Binder substitutions against a glycosyl hydrolase family 98 module

The target is a glycosyl hydrolase family 98 putative carbohydrate-binding module domain-containing protein, possibly just one domain of it.

Target sequence: MHAHSRVEYFTAGRCEQVTALVGLDDETGARGTVAFEIRADGERAAATGLLTNSQDAQELTADVSGARTVTLVVTDGGDGNDYDHADWADLKVTC

Starting minibinder: QALFDDDDGDIFLRQRISLDPSASATITIKQRLYRENGKWILEENIEIASSGDRDVEFEFEPTSGDVSATETRSRSGNTTTISLRYTFDR

Predicted starting complex, target first:
Amino acid sequence: MHAHSRVEYFTAGRCEQVTALVGLDDETGARGTVAFEIRADGERAAATGLLTNSQDAQELTADVSGARTVTLVVTDGGDGNDYDHADWADLKVTC
Amino acid sequence: QALFDDDDGDIFLRQRISLDPSASATITIKQRLYRENGKWILEENIEIASSGDRDVEFEFEPTSGDVSATETRSRSGNTTTISLRYTFDR
């Protein structure tokens, strides 16, 4: 697996928790797989396994207390489907 | 501060939200990542509910490949909303 995207937020040690609802959107009929990961200062703090668009959204909770950065990572499952809609829904960062 | 593994990433963005140092905040983010016309699209909506009464500063820095972005920003009371659409040439 390799990352499709990485979005890094500078939180400067001011935040303590991230919660998120994640999943694939079936909007285009895509048949890919992706995994979601939340990192705190580069270390995995929460992750899913590989998800398909037929699965319910998954909830992630990550303790990011003291972290200077928080990273949202979407990882491709390696099956080559370019039409995946990967959603981070209702992601909340408490600072 | 881009220490991320660049040899395996399609898209990399760095974002900074600056808050009043004494404020607390709840930041709500929605993101959709998808491919359109052979390019990656990242749509992002950020809502920042802060106890401070100063404007919230937001910055982004693309660090991989060509990217174009559109941004819409509004503020109502103590809530700042930022809507973004990034198109990556990848």

All structures and binding outcomes here are computed, and none has been checked by experiment.

1. Binder Phe12 rests against target Arg6, and binder Asp20 has a backbone hydrogen bond with target Arg14. If I introduce F12I and D20E, does binding go down? Prediction: Yes, it drops, so the start remains the parent sequence. Both contacts survive, but binder Trp40 leaves target His4. A flat ring may suit the arginine better than branched isoleucine, though neither substitution is tested alone.

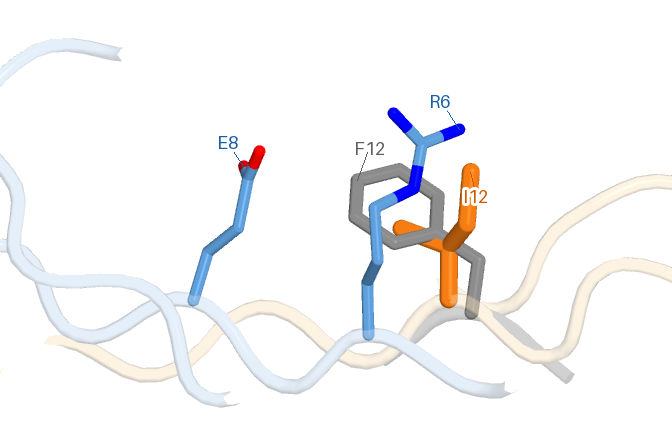
F12I beside target Arg6 and Glu8, with the old side chain gray, the new one orange and target residues blue. Here and below, any dashes link polar atoms that lie close in one sampled model; the description keeps to bonds found in a majority of the models.

2. Binder Ser24 grazes target Cys95, while Leu33 lies against target His4 and pairs backbones with target Ala86. Does the S24K, L33E mutant outperform the parent sequence? Prediction: Yes, it outperforms, and both substitutions carry forward. Glu33 keeps the pairing, hydrogen-bonds to target Ser5 and Tyr83, and contacts target Val74 and Ala86. Lys24 adds no contact, so glutamate's fit to this partly polar patch is the likelier explanation.

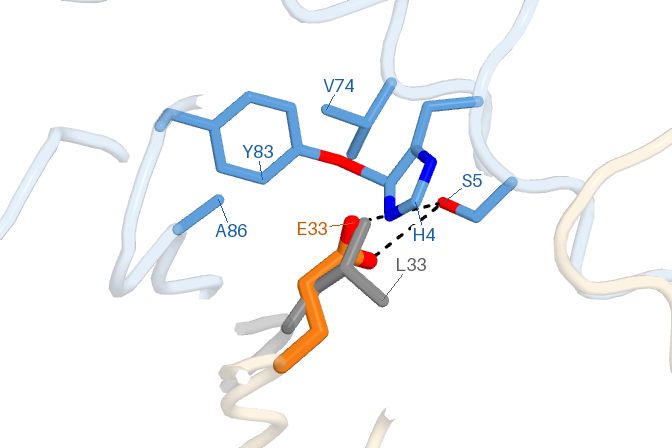
L33E among target His4, Ser5, Val74, Tyr83 and Ala86.

3. Binder Pro21 has a backbone hydrogen bond with target Arg14, and Glu44 hydrogen-bonds to target Tyr9. Would P21N with E44R be a gain or a loss for binding? Prediction: A loss. Arg44 still bonds to the tyrosine, but Asn21 loses its bond, as do binder Gln31 with target Tyr9 and binder Glu33 with target Tyr83. A looser loop or a crowding arginine could be responsible.

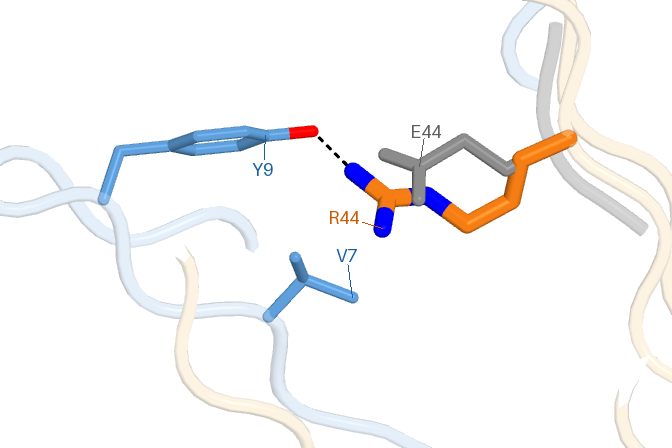
E44R near target Val7 and Tyr9.

4. Binder Asp6 has no steady contact, Arg14 forms a salt bridge with target Glu8, Gln15 pairs with target Glu8 and Phe10 beside Tyr9, and Leu42 skims target Val7. Would I regret ordering D6E, R14L, Q15A and L42I? Prediction: Not really; binding is about unchanged, and the parent sequence stays. Leu14 lies against target Glu8 and Phe10, Ala15 keeps the pairing, and Glu6 reaches target Arg39. Binder Ile17 also pairs with target Phe10, and these additions may offset the lost bridge.

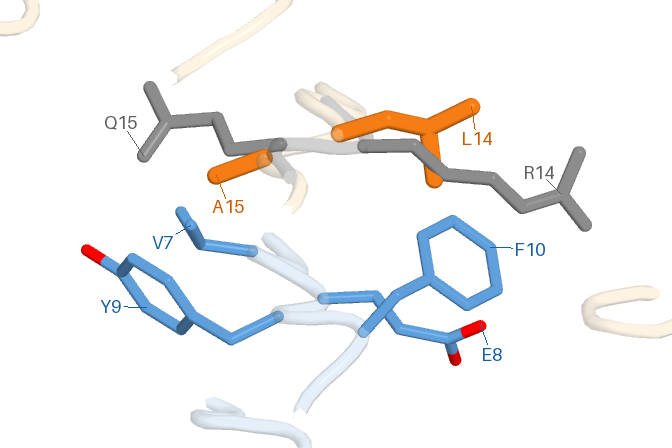
Q15A and R14L along target Val7, Glu8, Tyr9 and Phe10.

5. Binder Asp6 and Gly9 lack steady contacts, Phe12 covers target Arg6, and Asp20's backbone bonds to target Arg14. If I introduce D6E, G9T, F12Y and D20P, does binding fall? Prediction: No, it goes up, making this mutant the parent sequence. Thr9 touches target Ser5 and hydrogen-bonds to target Arg6. Tyr12 keeps a ring on that arginine and adds a hydrogen bond to target Glu8, while binder Ile17 pairs with target Phe10. These additions plausibly share the credit.

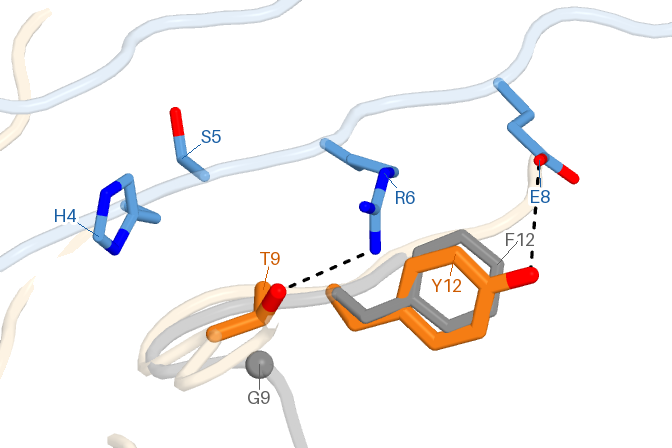
F12Y and G9T beside target His4, Ser5, Arg6 and Glu8.

6. Binder Ile11 pairs with target His4 and Arg6, Leu19 holds target Arg14, Thr28 brushes target Lys92, and Leu42 skims target Val7. Does the I11L, L19Y, T28D, L42A mutant bind better than the parent sequence? Prediction: No, it underperforms, although Asp28 gains a salt bridge to target Lys92. Leu11 and Tyr19 keep the old contacts, but binder Ile17 and Gln31 lose hydrogen bonds to target Phe10 and Tyr9, respectively. Shrinking Leu42 may remove support beneath the interface.

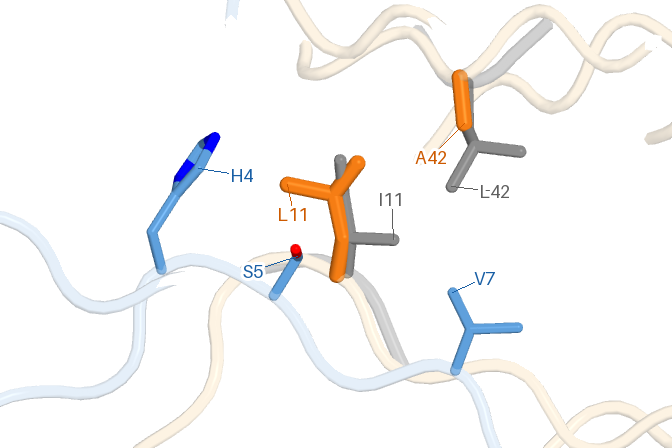
I11L and L42A with target His4, Ser5 and Val7.

7. Binder Leu13 pairs with target Arg6 and Glu8 beside Val7, and Glu33 hydrogen-bonds to target Ser5 and Tyr83. Would L13V with E33L help or hurt binding? Prediction: Neither one, so nothing is kept. Both backbone pairings persist, and Leu33 settles against target His4, Ser5 and Val74. Nonpolar contact can apparently replace glutamate's bonds here, which tempers the explanation for mutant 2.

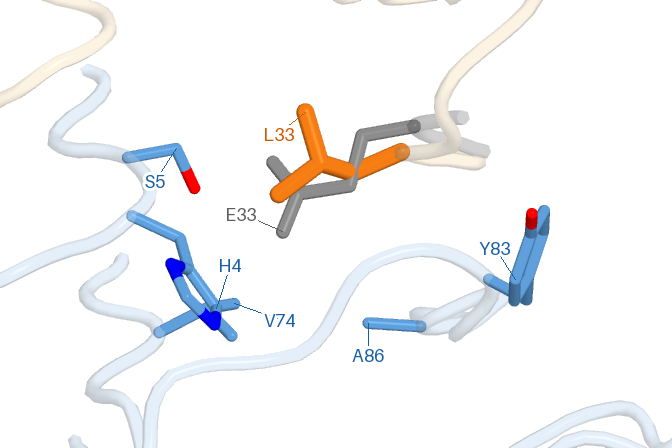
E33L among target His4, Ser5, Val74, Tyr83 and Ala86.

8. Binder Arg14 bridges to target Glu8, Ala23's backbone bonds to target Arg14, and Phe88 has no steady contact. Binder Gln31 pairs with target Trp88 and bonds to target Tyr9. Are R14L, A23S, Q31P and F88L substitutions I'd regret ordering? Prediction: Probably; binding gets far worse. The binder shifts, and Pro31 loses both connections, touching target Leu91 instead. Proline has no backbone NH to donate and distorts strands, making it the leading suspect, especially as mutant 4 tolerates R14L.

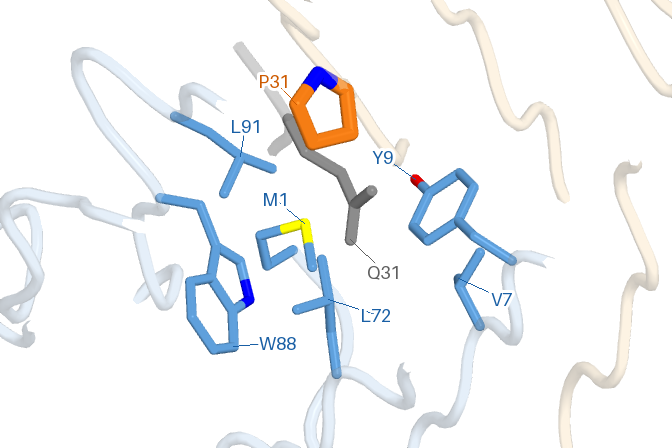
Q31P near target Val7, Tyr9, Leu72, Trp88 and Leu91.

9. Binder Leu13 pairs with target Arg6 and Glu8, Ala25 pairs with target Cys95, Arg35 grazes target Asp84, and Glu44 bonds to target Tyr9. If I introduce L13P, A25E, R35Y and E44M, does binding go down? Prediction: Yes, it drops sharply. Pro13 loses its pairing and the strand slips, so binder Ile17 now pairs with target Glu8 and binder Arg14 approaches the like-charged target Arg6. A mid-strand proline is the probable cause.

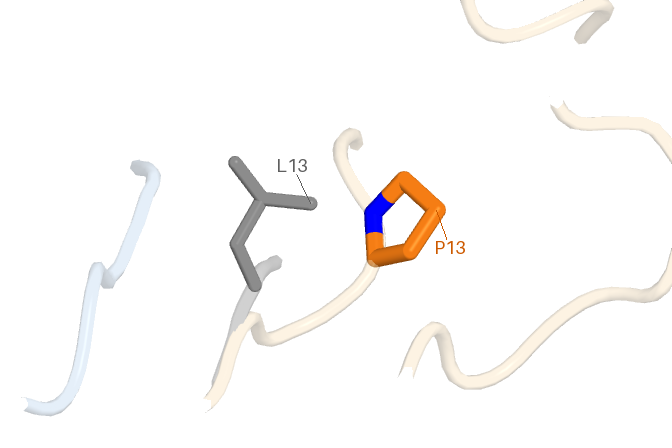
L13P, with the old binder overlaid on the new pose and no target residue near enough to draw.

10. Binder Phe4 touches target His2, Ile29 contacts target Tyr9 and Leu91, Gln31 bonds to target Tyr9, and Arg32 bridges to target Asp25 and Asp87. Does the F4R, I29L, Q31L, R32N mutant outperform the parent sequence? Prediction: No, they perform alike, and the parent sequence stays. Arg4 loses contact and Asn32 retains only a hydrogen bond to target Asp87, but Leu29 and Leu31 remain paired with target Leu91 and Trp88. Backbone pairing seems to matter more than the lost polar contacts.

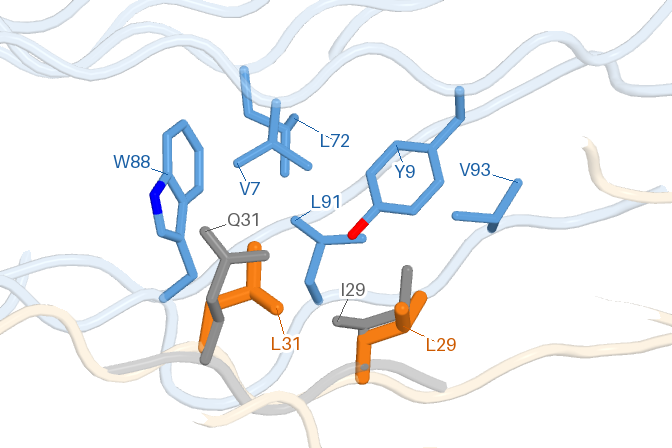
I29L and Q31L near target Val7, Tyr9, Trp88, Leu91 and Val93.

11. Binder Leu13 pairs with target Arg6 and Glu8, Leu19 lies against target Arg14, and Glu61 has no steady contact. Would L13V, L19W and E61W be a gain or a loss for binding? Prediction: A gain, and all three enter the parent sequence. Trp19 spreads across target Thr11, Arg14, Cys15 and Cys95, while Trp61 meets target Phe10. Val13 merely preserves the pairing, so the broad rings probably help by covering more surface.

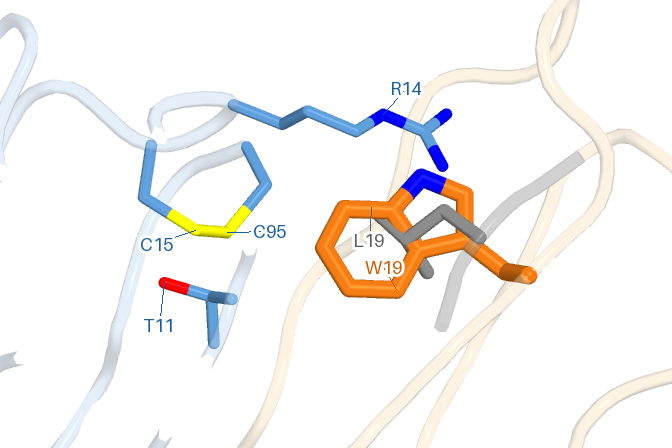
L19W with target Thr11, Arg14, Cys15 and Cys95.

12. Binder Leu3 has no steady contact, Ile11 pairs with target His4 and Arg6, and Glu33 now bonds to target His4 and Ser5. Would I regret ordering L3F, I11P and E33L? Prediction: Not really; binding stays about level, and nothing is kept. Pro11 retains pairing only with target Arg6, Leu33 touches target Val74, and Phe3 reaches target His4. Proline is perhaps tolerated because it sits at the start of the strand.

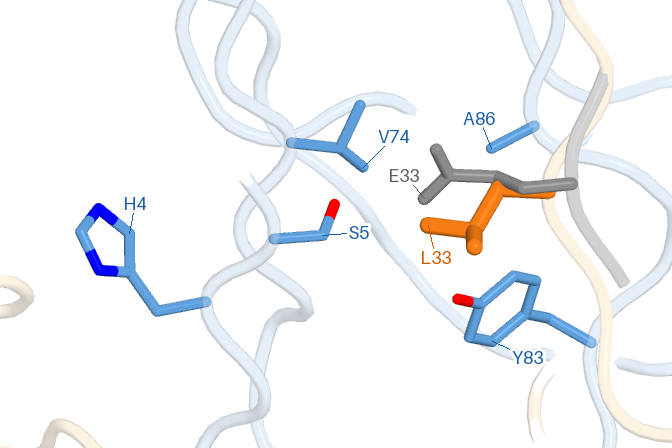
E33L near target His4, Ser5, Val74, Tyr83 and Ala86.

13. Binder Arg16 lies against target Phe10, Ile17 pairs with that residue, and Ala23's backbone bonds to target Arg14. If I introduce R16A, I17S and A23G, does binding weaken? Prediction: Yes, it drops. Ala16 hardly reaches the ring, Ser17 trades backbone pairing for a side-chain bond, and binder Trp19 and Pro21 lose their bonds to target Arg14. Smaller residues likely leave the strand end and loop less settled.

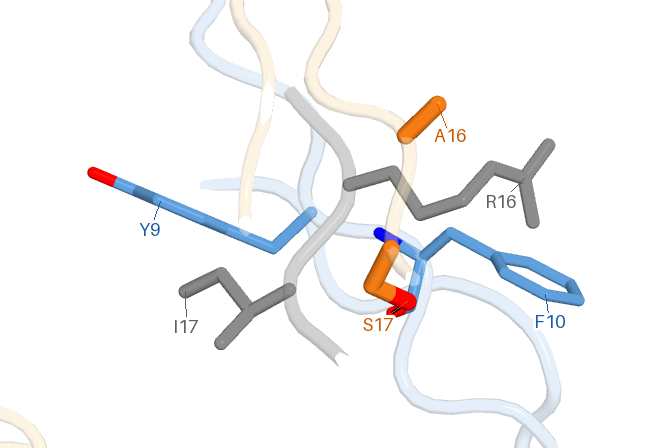
I17S and R16A beside target Tyr9 and Phe10.

14. Binder Val13 pairs with target Arg6 and Glu8, Ala25 with target Cys95, and Glu33 with target Ala86, while Trp19 covers the patch around target Cys15. Does the V13L, W19L, A25E, E33P mutant beat the parent sequence? Prediction: No, it underperforms badly. Leu13 and Glu25 stay paired, but Pro33 loses its pairing and side-chain bonds, and Leu19 holds only target Arg14. Strand disruption and reduced coverage probably compound each other.

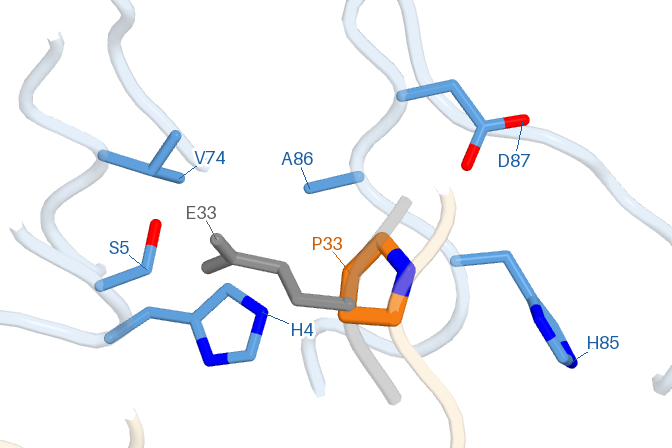
E33P near target His4, Ser5, Val74, His85 and Ala86.

15. Binder Ile11 rests against target His4 and Ser5, and Glu44 bonds to target Tyr9. Would I11L with E44A raise or lower binding? Prediction: Neither one, and the parent sequence stays. Leu11 reproduces the old contacts. Ala44 gives up its bond, but binder Gln15 supplies one to the tyrosine, possibly compensating.

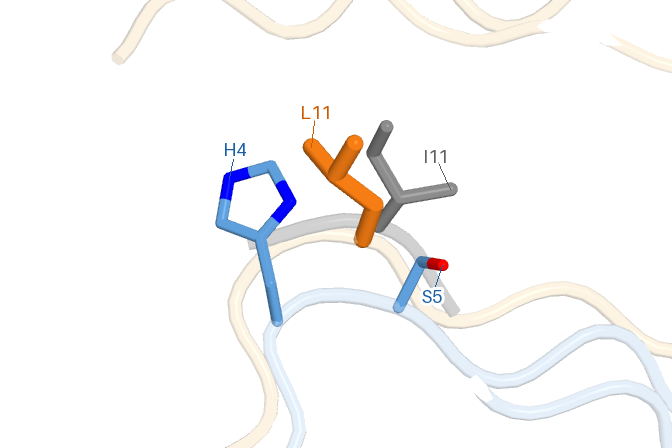
I11L beside target His4 and Ser5.

16. Binder Asp10 and Glu33 both bond to target His4, Trp19 covers target Thr11, Arg14, Cys15 and Cys95, and Glu44 bonds to target Tyr9. Is the D10G, W19L, E33L, E44Q mutant one I'd regret ordering? Prediction: Probably; binding gets worse. Gln44 keeps its bond, but Gly10 nearly lets go, Leu33 retains only backbone pairing, and Leu19 covers less. Since E33L is tolerated in mutants 7 and 12, glycine's flexibility and the missing tryptophan are stronger suspects.

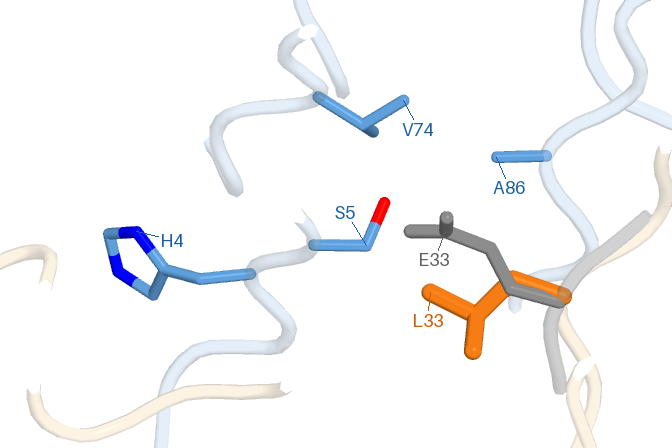
E33L with target His4, Ser5, Val74 and Ala86.

17. Binder Ile11 pairs with target His4 and Arg6, Arg14 bridges to target Glu8, and the backbones of Pro20 and Ala23 bond to target Arg14. If I introduce I11N, R14A, P20D and A23D, does binding go down? Prediction: No, it holds about steady, and nothing carries forward. The salt bridge disappears, but all those backbone bonds survive, suggesting that these positions depend little on their original side chains.

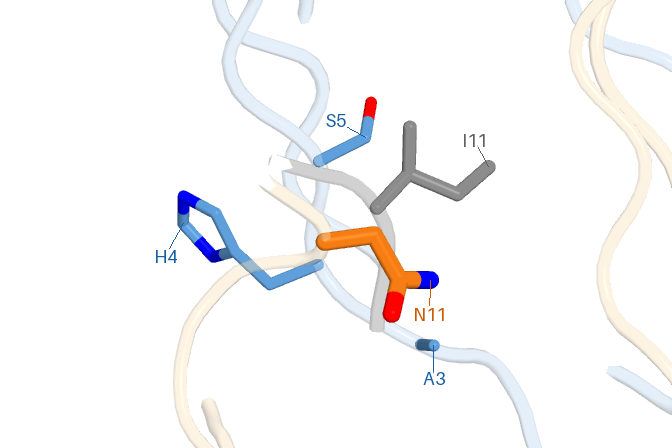
I11N near target Ala3, His4 and Ser5.

18. Binder Thr9 touches target Ser5, Asp10 and Glu33 bond to target His4, and Arg14 bridges to target Glu8. Does the T9N, D10E, R14E, E33A mutant outperform the parent sequence? Prediction: No, it underperforms, even with Asn9 pairing to target His4 and Glu10 bridging to target Arg6. Glu14 faces the negative target Glu8, and Ala33 loses its hold around target Ala86. Repulsion and an underfilled patch may both contribute.

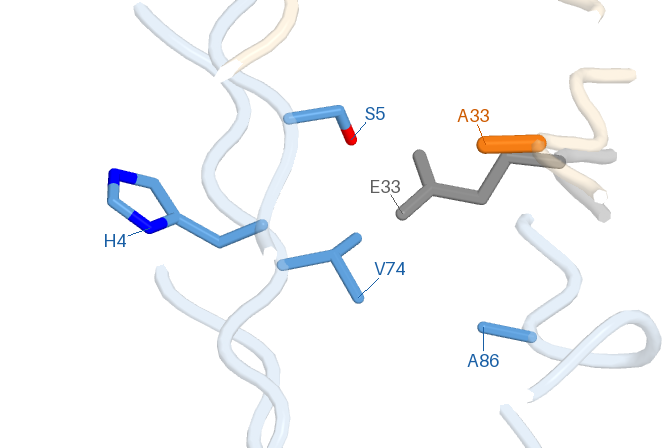
E33A with target His4, Ser5, Val74 and Ala86.

19. Binder Asp10 bonds to target His4, Ile29 contacts target Tyr9 and Leu91, Glu33 bonds to target His4 and Ser5, and Tyr34 touches target His85. Would D10N, I29E, E33K and Y34V be a gain or a loss for binding? Prediction: A loss. Val34 keeps its contact, but Asn10 and Lys33 lose their side-chain bonds to target His4, and binder Ile17 unpairs from target Phe10. Glu29 bonds to target Tyr9, yet its charge beside target Leu91 may be costly.

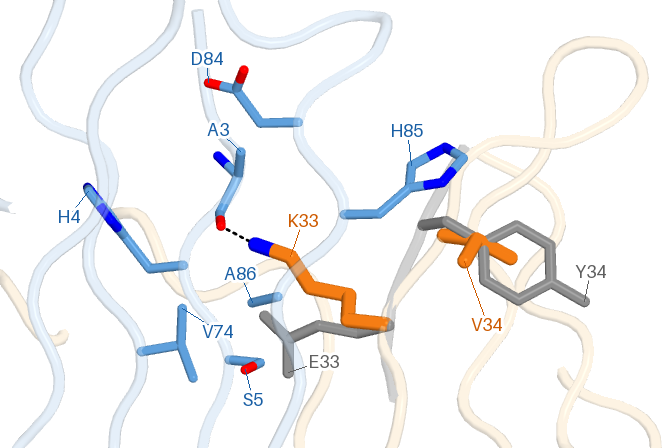
E33K and Y34V near target Ala3, His4, Ser5, His85 and Ala86.

Mutant 11 is the best design overall, with a confidently modelled interface and predicted binding far better than the start. It carries D6E, G9T, F12Y, L13V, L19W, D20P, S24K, L33E and E61W.

Final sequence: QALFDEDDTDIYVRQRISWPPSAKATITIKQREYRENGKWILEENIEIASSGDRDVEFEFWPTSGDVSATETRSRSGNTTTISLRYTFDR

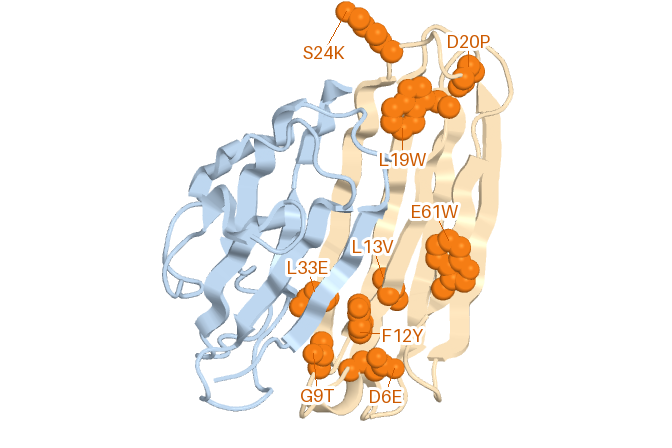
The final complex, with the target pale blue, the binder pale orange and side chains that differ from the start as orange spheres.

For this target, the predictions favor two binder strands pairing with exposed backbone: positions 11 to 17 along target His4 to Phe10, and positions 25 to 33 along target Cys95 back to Ala86. Between them, a loop holds target Arg14 through backbone bonds. Positions 13, 29 and 31 accept strand-compatible nonpolar residues such as valine at 13 and leucine at the other two.

The favored side chains are tryptophan at binder 19 near the target's cysteines, tryptophan at 61 against target Phe10, and tyrosine at 12 over target Arg6 and Glu8. Binder Thr9 and Asp10 suit the region around target His4 and Ser5, as does glutamate, or often leucine, at 33. The salt bridges from binder 14 and 32 appear dispensable.

The predictions argue most strongly against proline at binder 13, 31 or 33. They also disfavor acids at 14 or 29, alanine or lysine at 33, and shrinking positions 16, 17 or 19. Every mutant combines substitutions, so these individual preferences remain inferences.